User: The target is the DNA polymerase beta domain protein region from Flexistipes, and the binder is a nanobody. Both chains are numbered sequentially.
Target sequence: MPAAKNELTKEQILQYLREHKKELYEKYGVRKIGLFGSYARGNKSENSDIDLLLELEKPLGFAFVDLCDYLEKILNHNVDVLTPPMLQHNPELWEDVQEDIVNV
Starting nanobody sequence: QVQLQESGGGLVQAGGSLRLSCAASGSVLKIGLKTWYRQAPGKQREWVATMLSRHMISYASSVEGRFTLSRDNAKNTVYLQMNSLKPEDTAVYYCNLLLYTDEYWGQGTQVTVSS

A model of the two together, with the target as the first chain:
Amino acid sequence: MPAAKNELTKEQILQYLREHKKELYEKYGVRKIGLFGSYARGNKSENSDIDLLLELEKPLGFAFVDLCDYLEKILNHNVDVLTPPMLQHNPELWEDVQEDIVNV
Amino acid sequence: QVQLQESGGGLVQAGGSLRLSCAASGSVLKIGLKTWYRQAPGKQREWVATMLSRHMISYASSVEGRFTLSRDNAKNTVYLQMNSLKPEDTAVYYCNLLLYTDEYWGQGTQVTVSS
Repeated sequence: MPAAKNELTKEQILQYLREHKKELYEKYGVRKIGLFGSYARGNKSENSDIDLLLELEKPLGFAFVDLCDYLEKILNHNVDVLTPPMLQHNPELWEDVQEDIVNV
Repeated sequence: QVQLQESGGGLVQAGGSLRLSCAASGSVLKIGLKTWYRQAPGKQREWVATMLSRHMISYASSVEGRFTLSRDNAKNTVYLQMNSLKPEDTAVYYCNLLLYTDEYWGQGTQVTVSS
């Protein structure tokens, strides 16, 4: 069997995010995007979520639903989104994220 | 705006199990900080567990190994599976969501563990 066409690598994730970076900023105020977790390390399972750290210009309220749906659409995978305020309340986890992070 | 509704509380014997649910009014549980707190009568509210992502979950030492957080994206619900319950776990359990700087609370669900 040939490799599945939707198998997603770290490099492909970064490429897709870079290609949409302008729209993410213009539509949702996403200033910075980081990839962390299993995909950033290259050790994903089939059920792994793509872990993203997003810096936003302002709170989005329900627009977070639209942003999350958009990200899942362009990546064709489930995503988990974190923001710096969440990590500032959890400094041990901030250090863990920083060790893995790959900037987009 | 976002509304949170807890459910699944009740009366259980020590050593038993309960699963609490926190349902959100939108697909916001993939983003933000999902936290359970509890408050026993006459005590301060106590942190129980926090989910930052499906793979980054932190537990209070008093519940670690007994409680498990999980998420069902299709139902927009976070679950707190509580096993090996003790009378000291008796409390009202509250679900909390932090979306960037906005904070949302549920109304709470009572858990009572009898000896």
The structures and the binding outcomes discussed here are all computed predictions; none comes from a laboratory measurement.
The first step is K30M, in the binder's first loop, CDR1. Lys30 lies against target residues Cys68 and Glu72, forms a salt bridge with Glu72, and makes a backbone-to-backbone hydrogen bond with Val81. What happens when the charged side chain becomes methionine?

Model: Computed binding goes down, so the parent sequence stays as it is. The model does not place Met30 with confidence, so its new contacts can't be described. One loss is certain from the chemistry: methionine has no charge and cannot form a salt bridge with the acidic Glu72. That probably contributes to the drop.

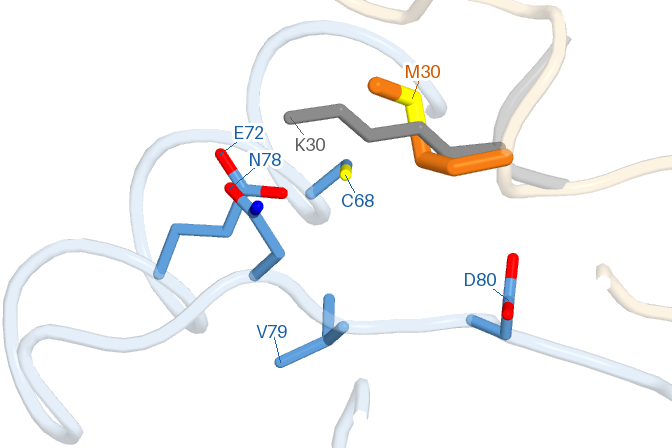
Close-up of K30M, with the old side chain in gray, the new one in orange, and target residues Cys68, Glu72, Asn78, Val79 and Asp80 in blue. Only one of the repeated predictions is pictured each time, with dashes for its possible hydrogen bonds; the text follows the consensus of the predictions, so the two can differ.

User: Next is V28F, also in CDR1. Val28 only grazes target residues Phe62 and Val65. Does a large aromatic ring do more there?

Model: Predicted binding is essentially unchanged, and the swap is not carried forward. Phe28 does rest more fully against Phe62 and Val65, and elsewhere the binder's Arg54 gains a hydrogen bond to the backbone of target Asn47. More contact at this spot doesn't translate into a better prediction, perhaps because it lies at the margin of the interface.

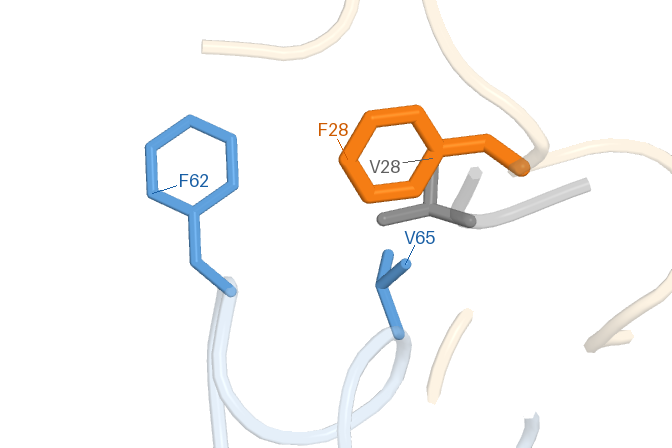
Close-up of V28F beside target residues Phe62 and Val65.

User: Then Y100H, in the third loop, CDR3. Tyr100 touches target residues Pro59, Thr83 and Pro85, and its side chain hydrogen-bonds to the backbone of Leu56. Histidine is smaller but still aromatic and polar. How does it fare?

Model: Predicted binding is improved, and Y100H joins the parent sequence. His100 now lies against Leu56, Phe64, Thr83 and Pro85 and hydrogen-bonds to Thr83, while the contact with Pro59 and the bond to the Leu56 backbone are gone. Nearby, the binder's Thr101 picks up Pro85, and Ile31 lets go of Phe64. A likely reason is that histidine's ring suits this mixed surface, offering a flat face to the nonpolar residues and a polar partner to Thr83.

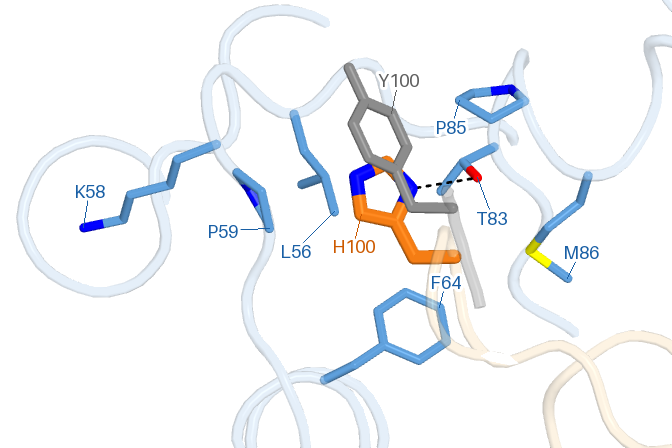
Close-up of Y100H among target residues Leu56, Lys58, Pro59, Phe64, Thr83, Pro85 and Met86.

User: With His100 in place, the next step is L98I, earlier in CDR3. Leu98 sits against target Met86. Does moving the branch of this greasy side chain matter?

Model: Not noticeably: computed binding holds level, and the parent sequence keeps Leu98. Ile98 still sits against Met86, and the binder's Ile31 regains Phe64. The two side chains are equal in size and equally nonpolar, which probably explains why the exchange is neutral.

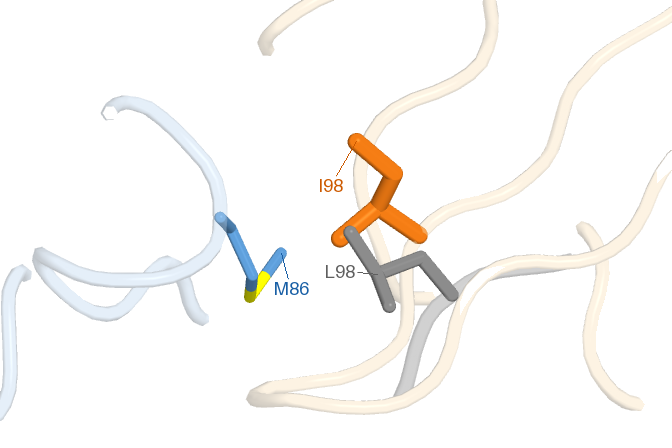
Close-up of L98I beside target residue Met86.

User: One position along is L99N. Leu99 lies against target Phe64. What if that nonpolar side chain becomes a polar amide?

Model: Predicted binding is reduced, and Leu99 stays. Asn99 still reaches Phe64, but His100 loses its own contact with that ring, even as Ile31 gains one. Asparagine is probably a poorer neighbor for an aromatic ring than leucine, since its polar group finds no listed hydrogen-bonding partner here.

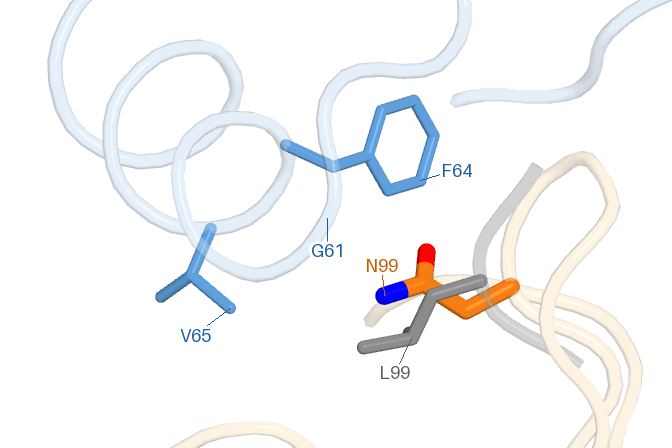
Close-up of L99N near target residues Gly61, Phe64 and Val65.

User: Now the second loop, CDR2, with S53G. Ser53 rests against target Asp80. Glycine takes the side chain away altogether. What does that do?

Model: Computed binding goes up by a large margin, and S53G enters the parent sequence. Gly53 itself hardly meets Asp49 and Asp80, and the framework residue Arg71 loses its salt bridges with both. In exchange, the binder's Leu33 gains Asn90 and Leu93, and Trp47 gains a hydrogen bond to Glu92. The contacts don't fully account for so large a gain. One inference is that the smaller residue lets the binder settle more favorably elsewhere.

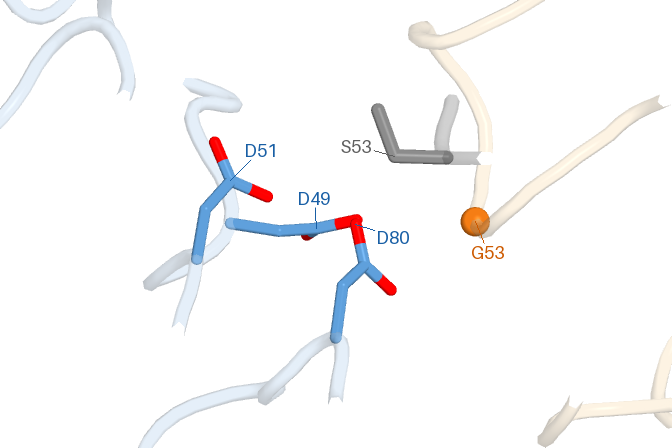
Close-up of S53G near target residues Asp49, Asp51 and Asp80.

User: Back to position 28 in CDR1, this time with V28I. In the current parent, Val28 lies against target Phe62. Is a modest enlargement useful?

Model: Predicted binding is unchanged, to within what the ranking can tell, so valine remains. Ile28 loses Phe62 and only skims Val65. As with phenylalanine here, a different nonpolar side chain makes little difference, which suggests that this position carries little of the predicted binding.

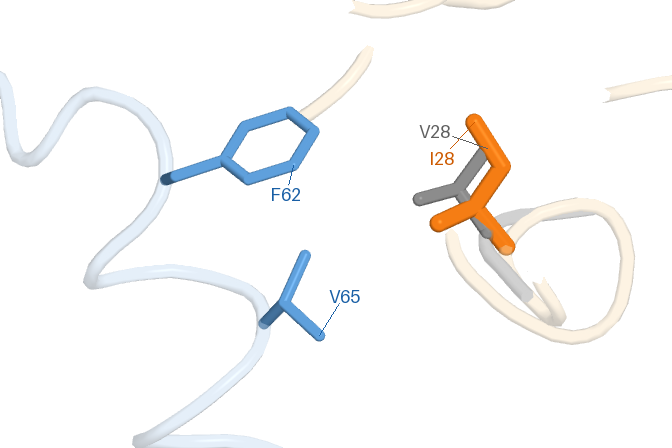
Close-up of V28I beside target residues Phe62 and Val65.

User: The next step is T50I, at the start of CDR2. Thr50 hydrogen-bonds to target residues Asn90 and Glu92 and lies against Leu93. Isoleucine has a similar branched shape but no hydroxyl. Can it stand in?

Model: It can't, by this prediction: computed binding goes down, and Thr50 is retained. Ile50 touches Asn90 but forms neither hydrogen bond. Leu33 also loses Leu82 and Leu93, and Trp47 loses its bond to Glu92. The missing hydroxyl is a plausible cause, because the target is polar at this point and isoleucine's side chain has nothing to pair with it.

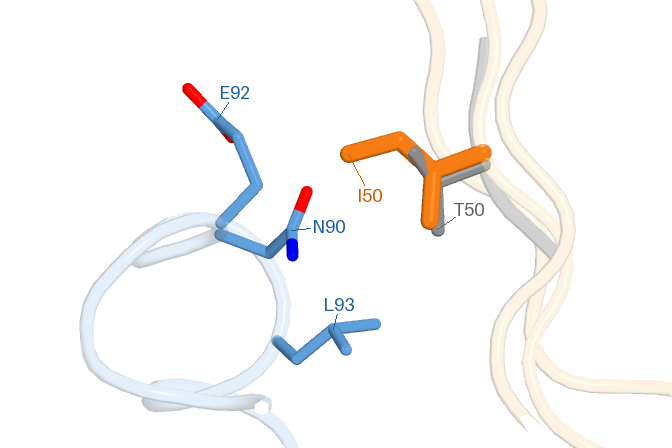
Close-up of T50I near target residues Asn90, Glu92 and Leu93.

User: In CDR3, T101P comes next. Thr101 rests against target Pro85. What does a rigid proline do in that loop?

Model: Predicted binding is reduced sharply, and the swap is dropped. Pro101 sits against Pro59 instead of Pro85. The binder's Lys30 touches Glu72, and Leu52 gains Leu87 and Leu93, but Leu33 loses Leu82, Asn90 and Leu93. Proline restricts the backbone, so it may force the loop into a less suitable shape; the contacts alone don't prove that.

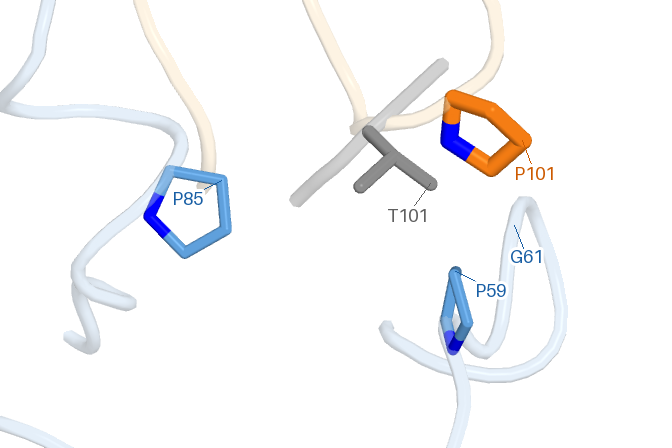
Close-up of T101P near target residues Pro59, Gly61 and Pro85.

User: Position 53 comes up again with G53L. Gly53 hardly meets target residues Asp49 and Asp80. Could a large nonpolar side chain make use of the space?

Model: Computed binding goes down steeply, and glycine stays in the parent sequence. Leu53 does make contacts of its own, with Phe36, Asp80 and Leu82, and Arg71 regains a salt bridge with Asp80. Yet Leu33 loses Leu82, Asn90 and Leu93. Taken with the earlier gain from serine to glycine, this suggests that bulk at position 53 disfavors the better arrangement, even when it adds local contact.

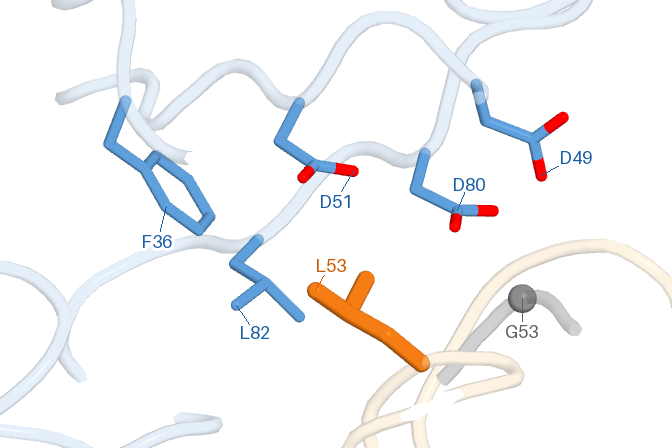
Close-up of G53L among target residues Phe36, Asp49, Asp51, Asp80 and Leu82.

User: Beside it is R54K, also in CDR2. Arg54 forms a salt bridge with target Asp49, touches Asn47, and hydrogen-bonds to the Asn47 backbone. Lysine keeps the positive charge. Is that enough?

Model: Predicted binding is about the same, and the parent sequence keeps arginine. Lys54 only brushes Asn47, and its salt bridge is no longer seen. Hydrogen bonds from Trp47 and Thr50 to Glu92, and from the binder's Glu103 to His89, also disappear. So many losses would suggest a decline, and the contacts don't explain why none is predicted. Retained positive charge near Asp49 may help.

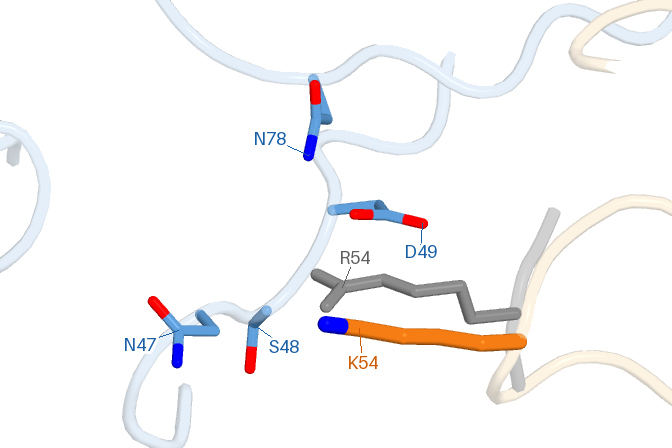
Close-up of R54K near target residues Asn47, Ser48, Asp49 and Asn78.

User: Now L33W, in CDR1. Leu33 sits among target residues Leu82, Met86, Asn90 and Leu93. Does a much larger aromatic side chain fill that area better?

Model: No; computed binding falls a long way, and leucine is kept. Trp33 touches Met86, Leu87 and Leu93 but misses Leu82 and Asn90. Arg54 and His55 of the binder gain contacts around Asp49 and Asn78, while Trp47 loses Glu92 and Thr50 loses its bond to Asn90. Tryptophan is probably too bulky for this spot and displaces its neighbors.

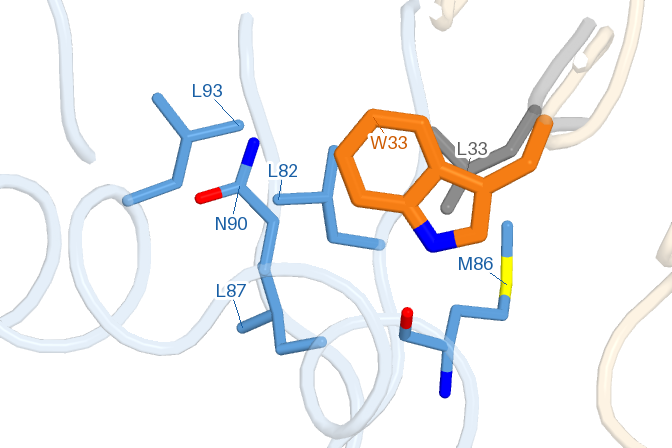
Close-up of L33W among target residues Leu82, Met86, Leu87, Asn90 and Leu93.

User: What about a smaller aromatic at the same place, L33F? The parent's Leu33 still has those four neighbors: Leu82, Met86, Asn90 and Leu93.

Model: Predicted binding is again much reduced, so Leu33 stays. Phe33 keeps all four contacts, but Trp47 loses its contact and hydrogen bond with Glu92, and Thr50 loses its bond there too. Direct contacts at position 33 therefore can't explain the drop. Since both aromatic swaps fail badly in the predictions, the likely problem is ring bulk disturbing the surrounding fit.

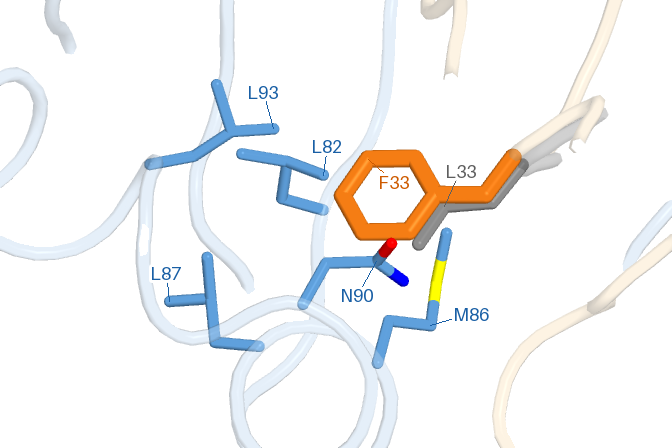
Close-up of L33F among target residues Leu82, Met86, Leu87, Asn90 and Leu93.

User: Position 98 in CDR3 returns with L98N. Leu98 now lies against target residues Met86 and His89. Does a polar side chain work there?

Model: Computed binding goes down, and the swap is not adopted. Asn98 keeps Met86 but loses His89. Trp47 and Thr50 both lose hydrogen bonds to Glu92, and Met56 loses Asp96, although Thr50 gains a contact with Asn90. Isoleucine was neutral here, so the likely issue is polarity: asparagine is a weaker match for Met86 than a nonpolar side chain.

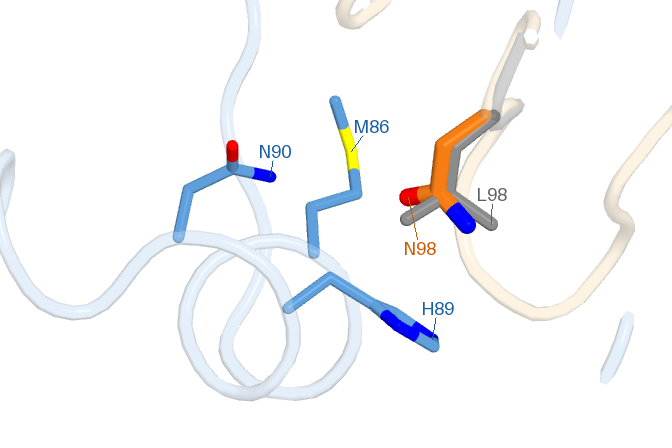
Close-up of L98N near target residues Met86, His89 and Asn90.

User: The next step is I31F, in CDR1. Ile31 rests against target residues Val65 and Cys68. Does an aromatic ring help at this position?

Model: Yes, predicted binding is improved, and I31F becomes part of the parent sequence. Phe31 keeps Val65 and Cys68 and adds Asp69 and Glu72. Its larger nonpolar surface probably covers more of the target here, with no contacts listed as lost elsewhere.

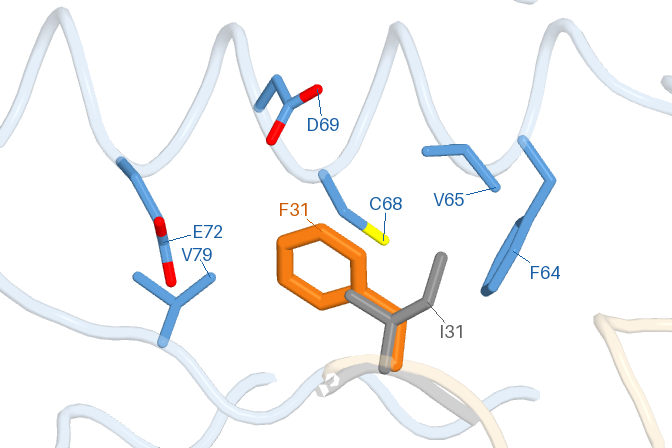
Close-up of I31F near target residues Phe64, Val65, Cys68, Asp69, Glu72 and Val79.

User: With Phe31 in place, consider D102L in CDR3. The side chain of Asp102 hydrogen-bonds to the backbone of target Gly61. Is that bond essential?

Model: Apparently not: computed binding shows no clear change, and the parent sequence keeps aspartate. Leu102 lies against Gly61 but cannot make the hydrogen bond. Nonpolar contact may compensate for the lost polar one.

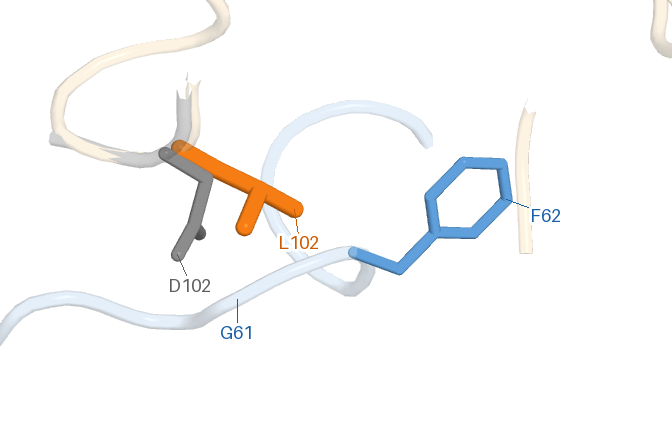
Close-up of D102L near target residues Gly61 and Phe62.

User: And M56L, in CDR2? Met56 rests against target Phe36. Leucine is also nonpolar, but shorter and branched.

Model: Predicted binding stays level, and methionine is retained. Leu56 keeps Phe36 and adds Asp80. Both side chains are nonpolar, so either can probably serve beside Phe36, and the extra contact brings no visible benefit.

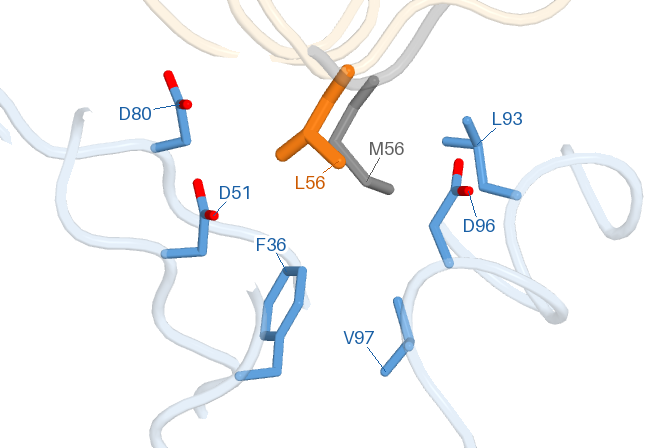
Close-up of M56L among target residues Phe36, Asp51, Asp80, Leu93, Asp96 and Val97.

User: Which design stands as the best overall?

Model: It is the parent sequence carrying Y100H, S53G and I31F together. It is predicted to bind far better than the starting nanobody, and its modelled interface is confident, though whether it really binds is unknown.
Best design sequence: QVQLQESGGGLVQAGGSLRLSCAASGSVLKFGLKTWYRQAPGKQREWVATMLGRHMISYASSVEGRFTLSRDNAKNTVYLQMNSLKPEDTAVYYCNLLLHTDEYWGQGTQVTVSS

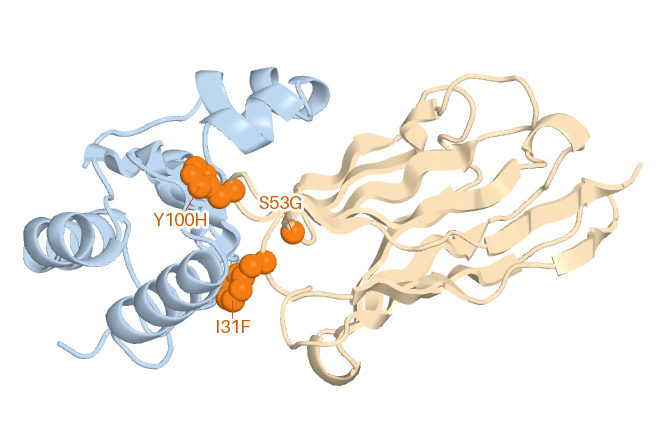
The whole complex, with the target in pale blue, the nanobody in pale orange, and the side chains that differ from the start shown as orange spheres.

User: So what does this target want from a binder?

Model: The predictions favor a nonpolar core with polar contacts placed around it. At position 33, leucine suits the area around target residues Met86, Asn90 and Leu93, while phenylalanine and tryptophan are strongly disfavored. Position 98 wants a nonpolar side chain against Met86: leucine and isoleucine rank alike, and asparagine ranks lower. Leucine is also preferred to asparagine at position 99, beside Phe64.

In CDR1, phenylalanine at 31 is favored over isoleucine, with its ring near Val65, Cys68, Asp69 and Glu72. Lysine at 30 can pair with Glu72, and methionine there is predicted to be worse. In CDR3, histidine at 100 is favored over tyrosine, combining aromatic contact with a hydrogen bond to Thr83. Threonine at 101 is far preferable to proline.

In CDR2, position 53 calls for glycine: serine ranks well below it, and so does leucine, despite its added contacts. Threonine at 50 outperforms isoleucine, consistent with a need for hydrogen bonding near Asn90 and Glu92.

Other positions look tolerant. Valine, isoleucine and phenylalanine are near equals at 28, as are arginine and lysine at 54, methionine and leucine at 56, and aspartate and leucine at 102. These comparisons come from slightly different parent sequences, so they are guides rather than fixed rules.

The main things to avoid are bulk at 53, aromatic rings at 33, polar asparagine at 98 or 99, and proline at 101. A higher number of contacts is not a reliable guide by itself: Leu53 gains local contacts and Phe33 keeps its own, yet both are predicted to bind far worse.